A glutamate sits in a helix of the target, a transglycosylase SLT domain-containing protein, at a site of helices and loops rich in tyrosine. The binder is an antibody Fv. Its heavy- and light-chain residues are marked HC and LC and numbered sequentially along each chain; unmarked residues are the target's. All structures and outcomes here are computed predictions, plausible but never checked by measurement.

Target: MGITPAYGYNPNIESYKLYAHMKLLNDKQYRCLVTLWNLESKWNPKADNPKSSAYGIPQLLNMSETNPYKQIDLGIKYITYHKIYKGDMCKALERHKKVGHY

Starting design: VH: EVQLVESGGGLVQPGRSLKLSCLASGSTLSSYNMKWIRQAPGKGLEWVASINYEIGGKYYADTVKGRFTISRDNARNTLYLQMTSLRSEDTALYYCAAEFGSKSSPPKFFWGPGTVVTVSS VL: EIVLTQSPTTMAASPGEKVTLNCLASSSIRQITWYQQKSGASPKLWIYGTSNLASGVPNRFSGSGSGTSYSLAISSMEAEDVATYYCLHLSIDPPYTFGAGTKLELK

Structure prediction before any mutation:
Amino acid sequence: MGITPAYGYNPNIESYKLYAHMKLLNDKQYRCLVTLWNLESKWNPKADNPKSSAYGIPQLLNMSETNPYKQIDLGIKYITYHKIYKGDMCKALERHKKVGHY
Amino acid sequence: EVQLVESGGGLVQPGRSLKLSCLASGSTLSSYNMKWIRQAPGKGLEWVASINYEIGGKYYADTVKGRFTISRDNARNTLYLQMTSLRSEDTALYYCAAEFGSKSSPPKFFWGPGTVVTVSS
Amino acid sequence: EIVLTQSPTTMAASPGEKVTLNCLASSSIRQITWYQQKSGASPKLWIYGTSNLASGVPNRFSGSGSGTSYSLAISSMEAEDVATYYCLHLSIDPPYTFGAGTKLELK
Repeated sequence: MGITPAYGYNPNIESYKLYAHMKLLNDKQYRCLVTLWNLESKWNPKADNPKSSAYGIPQLLNMSETNPYKQIDLGIKYITYHKIYKGDMCKALERHKKVGHY
Repeated sequence: EVQLVESGGGLVQPGRSLKLSCLASGSTLSSYNMKWIRQAPGKGLEWVASINYEIGGKYYADTVKGRFTISRDNARNTLYLQMTSLRSEDTALYYCAAEFGSKSSPPKFFWGPGTVVTVSS
Repeated sequence: EIVLTQSPTTMAASPGEKVTLNCLASSSIRQITWYQQKSGASPKLWIYGTSNLASGVPNRFSGSGSGTSYSLAISSMEAEDVATYYCLHLSIDPPYTFGAGTKLELK
């Protein structure tokens, strides 16, 4: 199942999720990431945490990127290079379920 | 708390090479975003290179890209900056810096005292 | 890339005076970080997240701003505040940009 690349106007949440699916190419990892970022930001690229530097779809600290697809790239990189998660989106979700952040 | 001590600076001629070291103690450097930052005499701070544990990868300022290489040796708890094709404009005090932050605590920044690099004919 | 322009380049203030240092970003950013550097010393984190004082920073310091305009203020200048102050755009990804600094002196 592929991602439709039609971004003819301001994309919606389904377009962001399809982009992430294409980057992961794994249904289980995709479902975990969708759940995780729904908890973090509801997939809103303008989600702004008033108490920290967390911002955007992945709610990464010091996120300065405003482009939603670049935010997704950075969020996937963060989980990929994380010493504990090592690219496993479901481990990041489990952390969030336990302590409220990943 | 991490303590950082730079070494390897000195006087070198243009076109030559120099390797800087930054020894970390008190904590493992692999847990930090590590940076080299330089300050030319009488001037401001300039970021040079970094290793980012959060998003991965090694990054360089445009002014040094292709000439400088950042690396680390986790067993020795040491960060390196290999500098080649040195120019007079590279003359500066070179700082090693470590950054750690979390959502539940203030960010932590640690700087070494720096090591002087002078590039002169 | 974000360019940070600090003004003034140099400022002198008498003890007790209010001081305001400015940092202007070339485009909108979400927050600013401030460092204090005393002559002959390494920089120290002073203000993070625009308005949060780092550990050990006196309450006479404050930070504010949004968008492209940010400032560091001292409600009552003291001799120990003599330093150069740098603003920094700190992001999860590079490049990391510093302003050129404002040198604060006693009048």

At the start, CDR-H2 rests against helical Leu74, Lys77 and Tyr78, while CDR-H3, CDR-L1 and CDR-L3 meet the target's loops. This is the first working design.

## Trial 1

Changing HC tyrosine 53 to asparagine, LC glutamine 31 to arginine and LC leucine 90 to tyrosine sharply reduces predicted binding. The original residues only graze the target, at Tyr81, Ser53 and Asn62. The variant cannot be placed reliably, and such faint contacts do not explain why.

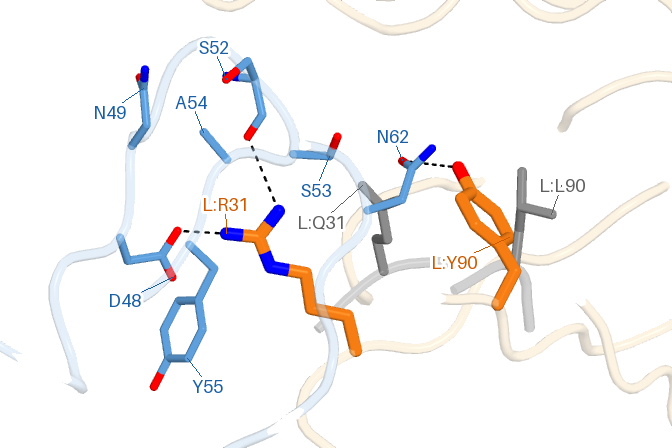
LC glutamine 31 to arginine and LC leucine 90 to tyrosine near Ser53 and Asn62, with old side chains gray, new ones orange and target residues blue. These views use one predicted model apiece and draw its polar contacts as dashes; the text counts only contacts that most of the models share.

## Trial 2

With LC arginine 30 to asparagine, LC leucine 90 to asparagine and LC serine 91 to methionine, the design underperforms badly in silico. LC Arg30 in CDR-L1 forms a salt bridge with Asp48 and lies against Tyr55. Asparagine lacks its charge and reach, which may contribute, though no dependable pose emerges.

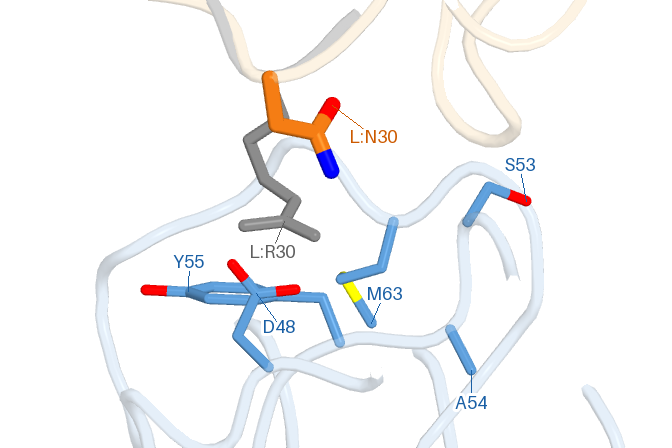
LC arginine 30 to asparagine, overlaid on the earlier pose near Asp48 and Tyr55.

## Trial 3

HC isoleucine 55 to valine and LC leucine 90 to methionine together reduce predicted binding. HC Ile55 in CDR-H2 nestles against Leu74 and Lys77. Valine, one carbon smaller, may fill that space less well, but the variant's placement is uncertain.

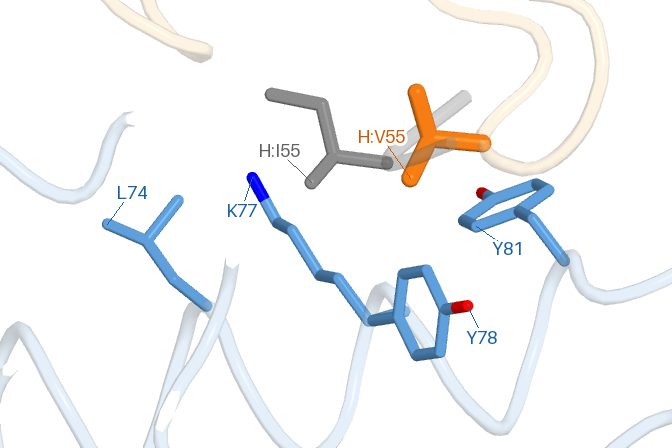
HC isoleucine 55 to valine, overlaid on the earlier pose near Leu74 and Lys77.

## Trial 4

After HC serine 102 to arginine and LC glutamine 31 to phenylalanine, predicted binding is greatly reduced. HC Ser102 brushes Leu61, and LC Gln31 skims Ser53 and Asn62. The bulkier replacements might crowd these edges, although there is no trustworthy pose to check.

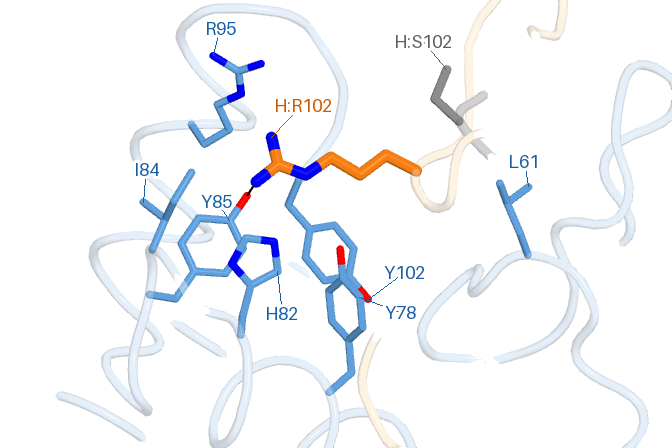
HC serine 102 to arginine, with Leu61, Tyr78 and His82.

## Trial 5

HC tyrosine 53 to aspartate, HC lysine 103 to arginine and LC arginine 30 to lysine leave predicted binding essentially unchanged. In CDR-H3, HC Lys103 hydrogen-bonds to the Gln59 backbone and leans on Leu61. Arginine keeps that bond, trades Leu61 for His101, and adds a salt bridge with Glu40 and a backbone hydrogen bond to Asn49. LC Lys30 retains Asp48 and Tyr55 and gains Ser64, while HC Asp53 stays peripheral.

Elsewhere, Lys77 gains polar partners and HC Ile55 loses Leu74. Both exchanges between basic residues seem tolerable here, but the added contacts bring no net gain. The starting design stays.

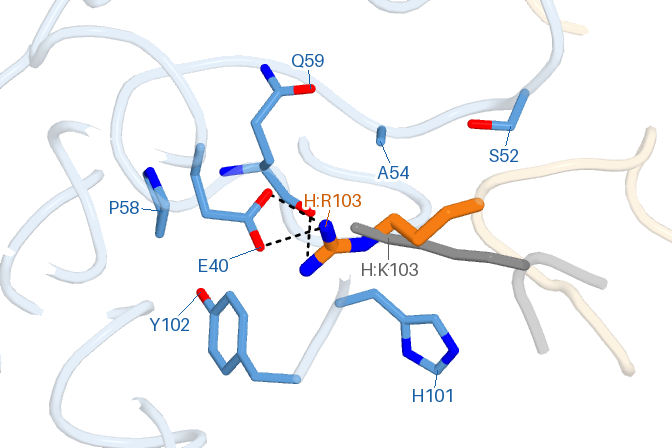
HC lysine 103 to arginine, with Glu40, Gln59 and His101.

## Trial 6

The combination of HC isoleucine 55 to alanine, LC arginine 30 to lysine and LC isoleucine 92 to methionine underperforms heavily in silico. LC Ile92 in CDR-L3 fits against Leu60 and Asn62, and its backbone bonds to that of Asn62. The variant has no settled pose. Since LC Lys30 was tolerated in trial 5, suspicion falls on the two lost isoleucines.

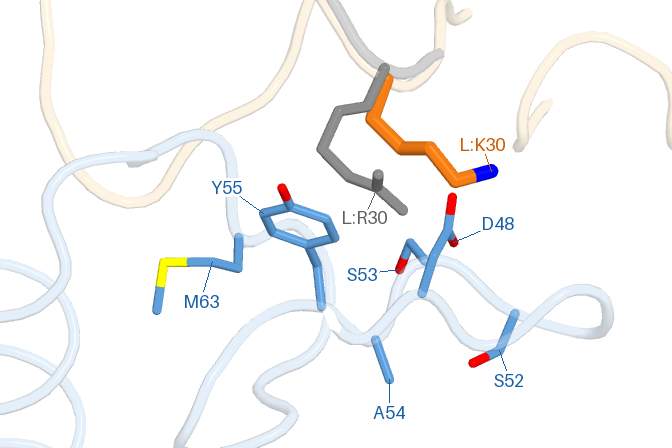
LC arginine 30 to lysine, overlaid on the earlier pose near Asp48 and Tyr55.

## Trial 7

Changing HC glutamate 54 to asparagine, LC glutamine 31 to histidine and LC threonine 50 to alanine reduces predicted binding. HC Glu54 lies against Tyr78, whereas LC Thr50 has no lasting contact. Removing the acid beside Tyr78 may matter, but the new pose is too uncertain to tell.

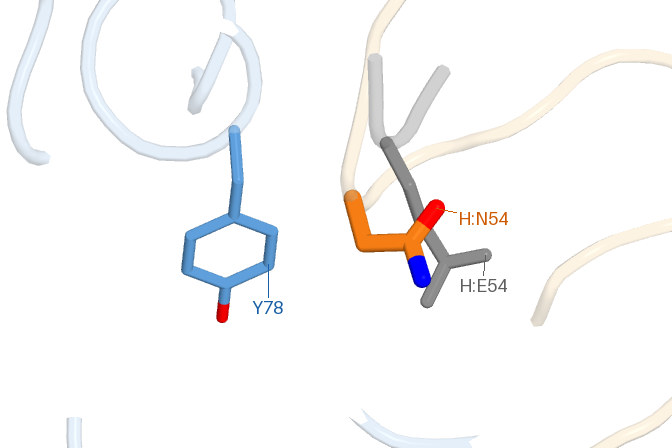
HC glutamate 54 to asparagine beside Tyr78.

## Trial 8

With HC tyrosine 53 to phenylalanine, HC glycine 56 to lysine and LC leucine 90 to asparagine, predicted binding is much reduced. The HC residues originally skim Tyr81 and LC Leu90 skims Asn62, so contacts explain little, and the variant cannot be positioned reliably. Replacing glycine might strain the CDR-H2 turn.

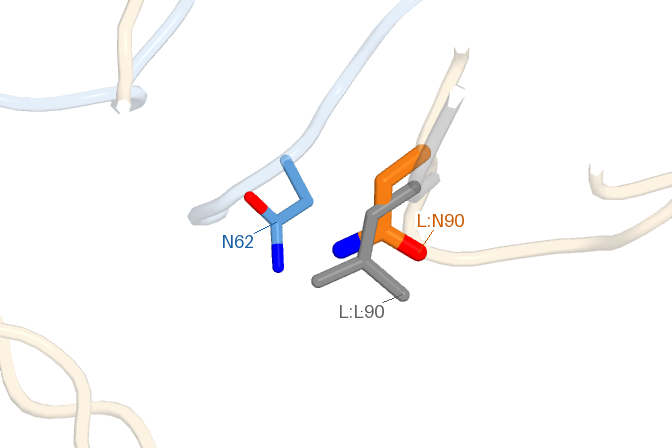
LC leucine 90 to asparagine beside Asn62.

## Trial 9

A variant with HC lysine 103 to phenylalanine and LC aspartate 93 to methionine underperforms in silico. Phenylalanine has no side-chain donor for the Gln59 backbone, and methionine removes a charge from the residue touching Leu74. Either could contribute; the pose is unresolved.

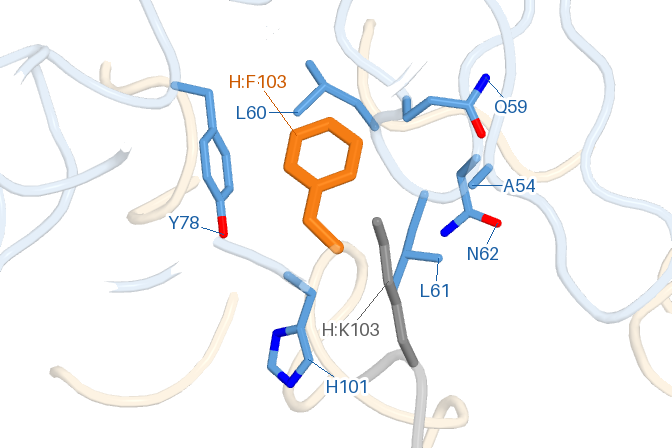
HC lysine 103 to phenylalanine, overlaid on the earlier pose near Gln59 and Leu61.

## Trial 10

HC asparagine 52 to phenylalanine, HC tyrosine 53 to arginine and HC glycine 57 to leucine greatly improve predicted binding. These CDR-H2 positions previously made almost no contact. Now HC Leu57 sits against the Tyr81 ring, HC Arg53 makes a backbone hydrogen bond to Lys83, and HC Phe52 grazes that lysine.

Their neighbours shift too. HC Glu54 hydrogen-bonds to Tyr78 and the Lys83 backbone, HC Ile55 trades Leu74 for Tyr78, and HC Lys103 leaves Leu61. The loop appears better seated, with nonpolar side chains covering the tyrosines, though no single change can take the credit. All three enter the working design.

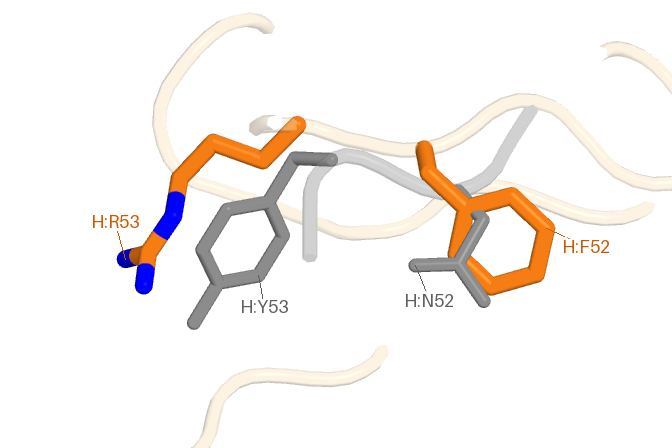
HC tyrosine 53 to arginine and HC asparagine 52 to phenylalanine, with the old binder overlaid on the new pose and no target residue near enough to draw.

## Trial 11

Changing HC lysine 103 to glycine and LC aspartate 93 to histidine strongly reduces predicted binding. In the working design, HC Lys103 now forms a salt bridge with Glu40 and backbone hydrogen bonds with Asn49, Ser52 and Gln59. LC Asp93 pairs with Lys77. Losing both charge pairs plausibly explains why the variant finds no convincing pose.

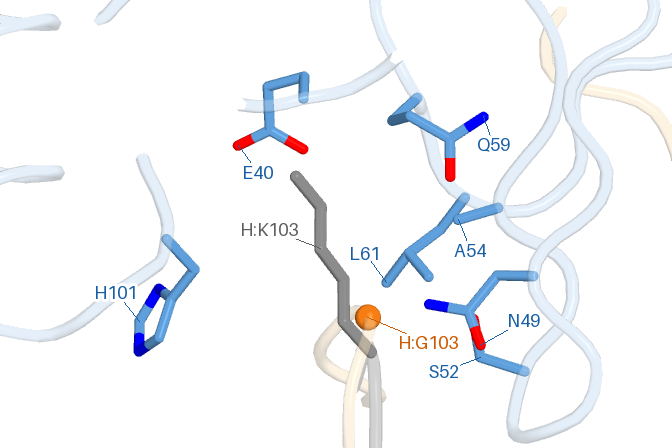
HC lysine 103 to glycine, with Glu40, Asn49, Ser52 and Gln59.

## Trial 12

With HC lysine 103 to isoleucine, LC histidine 89 to glutamine and LC isoleucine 92 to tyrosine, the design underperforms by a wide margin in silico. HC Ile103 keeps the backbone bonds to Asn49 and Ser52 and touches His101, but loses Glu40 and Gln59. LC Gln89 preserves a hydrogen bond to Ser64. LC Tyr92 keeps Leu60 and the Asn62 backbone bond, reaching Tyr78 at the expense of Met63. Nonpolar contact seems a poor substitute for lysine's charged tip, though the LC changes may also cost.

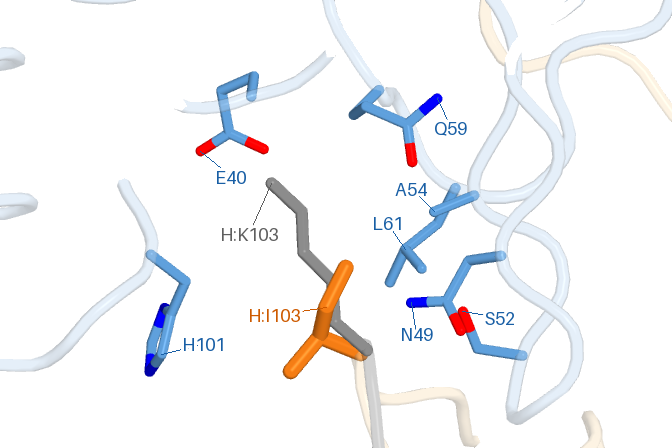
HC lysine 103 to isoleucine, with Glu40, Gln59 and His101.

## Trial 13

After HC glycine 101 to histidine and LC arginine 30 to phenylalanine, predicted binding is steeply reduced. HC Gly101 only brushes Leu61, but LC Arg30 pairs with Asp48, lies along Tyr55 and Ser64, and hydrogen-bonds to the Met63 backbone. Phenylalanine cannot supply those polar interactions. The variant's orientation is undetermined.

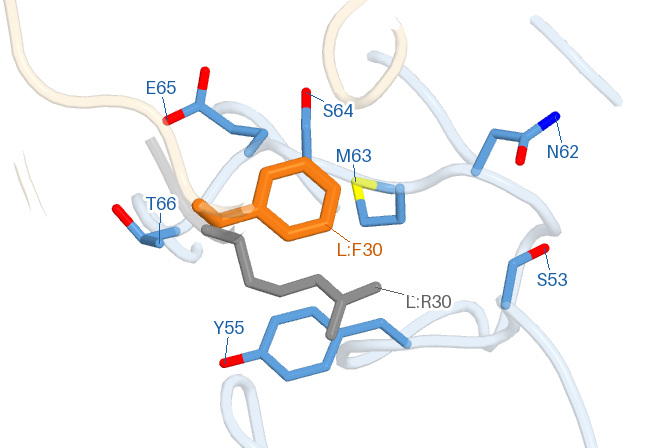
LC arginine 30 to phenylalanine, overlaid on the earlier pose near Tyr55, Met63 and Ser64.

## Trial 14

HC serine 102 to aspartate, HC lysine 103 to asparagine and HC serine 105 to alanine underperform severely in silico. No reliable pose shows whether the backbone bond between HC Ser105 and Lys51 survives. CDR-H3 loses a positive charge and gains a negative one, probably a poor match for Glu40.

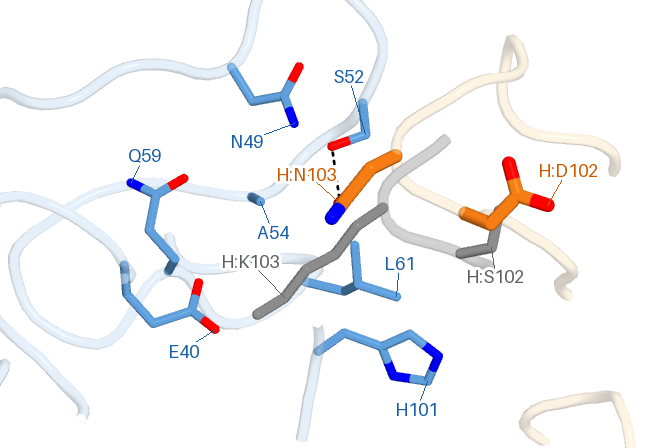
HC lysine 103 to asparagine and HC serine 102 to aspartate, with Glu40, Ser52 and Leu61.

## Trial 15

Changing HC leucine 57 to glutamine and LC arginine 30 to leucine greatly reduces predicted binding. The nonpolar partner of Tyr81 becomes polar, and the hydrogen-bond donor to Met63 becomes nonpolar. Both are plausible mismatches, although the variant cannot be placed with confidence.

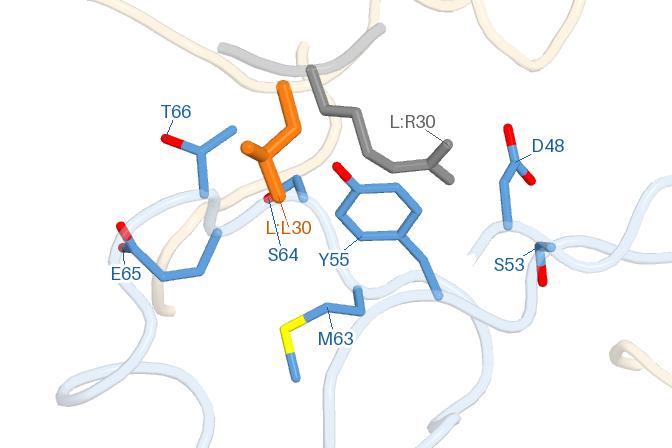
LC arginine 30 to leucine, overlaid on the earlier pose near Asp48, Tyr55 and Met63.

## Trial 16

With HC leucine 57 to tyrosine and HC serine 105 to glutamate, predicted binding is reduced. HC Tyr57 loses hold of Tyr81, suggesting that leucine's shape suits it better. HC Glu105 gives up the backbone bond to Lys51 and forms no salt bridge, despite their opposite charges.

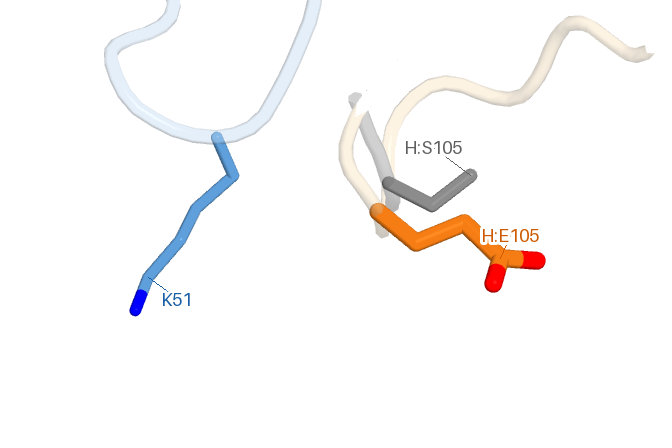
HC serine 105 to glutamate beside Lys51.

## Trial 17

The variant with HC glutamate 54 to aspartate and LC serine 91 to lysine outperforms the working design in silico. HC Asp54 keeps the hydrogen bonds to Tyr78 and the Lys83 backbone, and rests against Tyr78 instead of His82. LC Lys91, like the serine, only skims Asn62 and Ser64.

HC Phe52 gains a backbone bond to Lys83 and LC Leu90 settles against Asn62, while LC Arg30 loses Asp48 and LC Asp93 loses Leu74. The shorter acid may seat CDR-H2 more snugly, but neither change is tested alone. Both are kept.

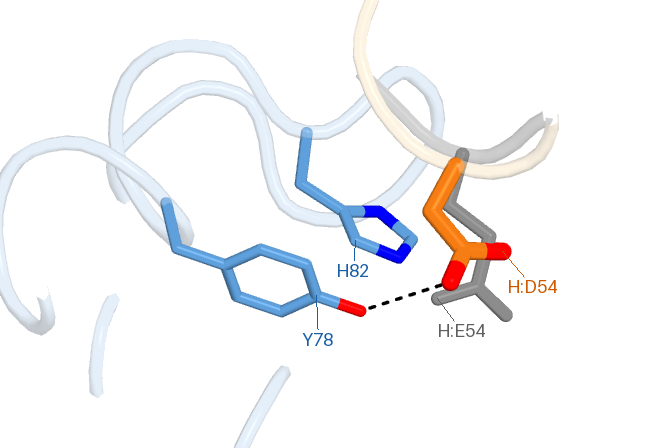
HC glutamate 54 to aspartate, with Tyr78 and His82.

## What the predictions favor

The best design combines HC Phe52, HC Arg53, HC Asp54, HC Leu57 and LC Lys91. It has a confidently modelled interface and far outperforms the start in silico.

Final design: VH: EVQLVESGGGLVQPGRSLKLSCLASGSTLSSYNMKWIRQAPGKGLEWVASIFRDIGLKYYADTVKGRFTISRDNARNTLYLQMTSLRSEDTALYYCAAEFGSKSSPPKFFWGPGTVVTVSS VL: EIVLTQSPTTMAASPGEKVTLNCLASSSIRQITWYQQKSGASPKLWIYGTSNLASGVPNRFSGSGSGTSYSLAISSMEAEDVATYYCLHLKIDPPYTFGAGTKLELK

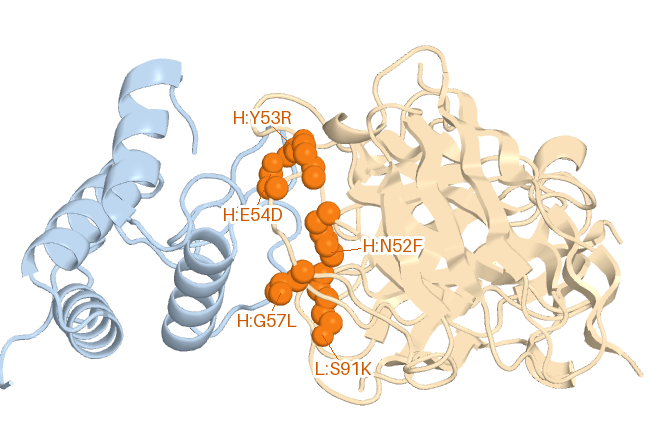
The whole final complex, with the target pale blue, the binder pale orange and side chains that differ from the start as orange spheres.

Because changes always came in groups, each preference is an inference. At Tyr78 and Tyr81, the predictions favor aliphatic side chains at HC 55 and 57 and a short acid at HC 54, with HC 52 to 54 making backbone hydrogen bonds to Lys83. Lys77 takes polar partners in HC Tyr59 and LC Asp93. Framework HC Arg72 lies close to Lys83, an untested possible source of repulsion.

In the target's loops, the predictions favor a long basic side chain at HC 103, reaching Glu40 and the Gln59 backbone. They also favor one at LC 30, lying along Tyr55, although its salt bridge to Asp48 appears dispensable. LC Ile92 covers Leu60, Asn62 and Met63, HC Glu99 hydrogen-bonds to Asn62, and HC Ser105 holds the Lys51 backbone.

The predictions argue against neutral residues at HC 103, LC 30 or LC 93, and against shrinking HC Ile55. Light contact is no guarantee of freedom either: every variant replacing LC Gln31 or LC Leu90 underperforms in silico.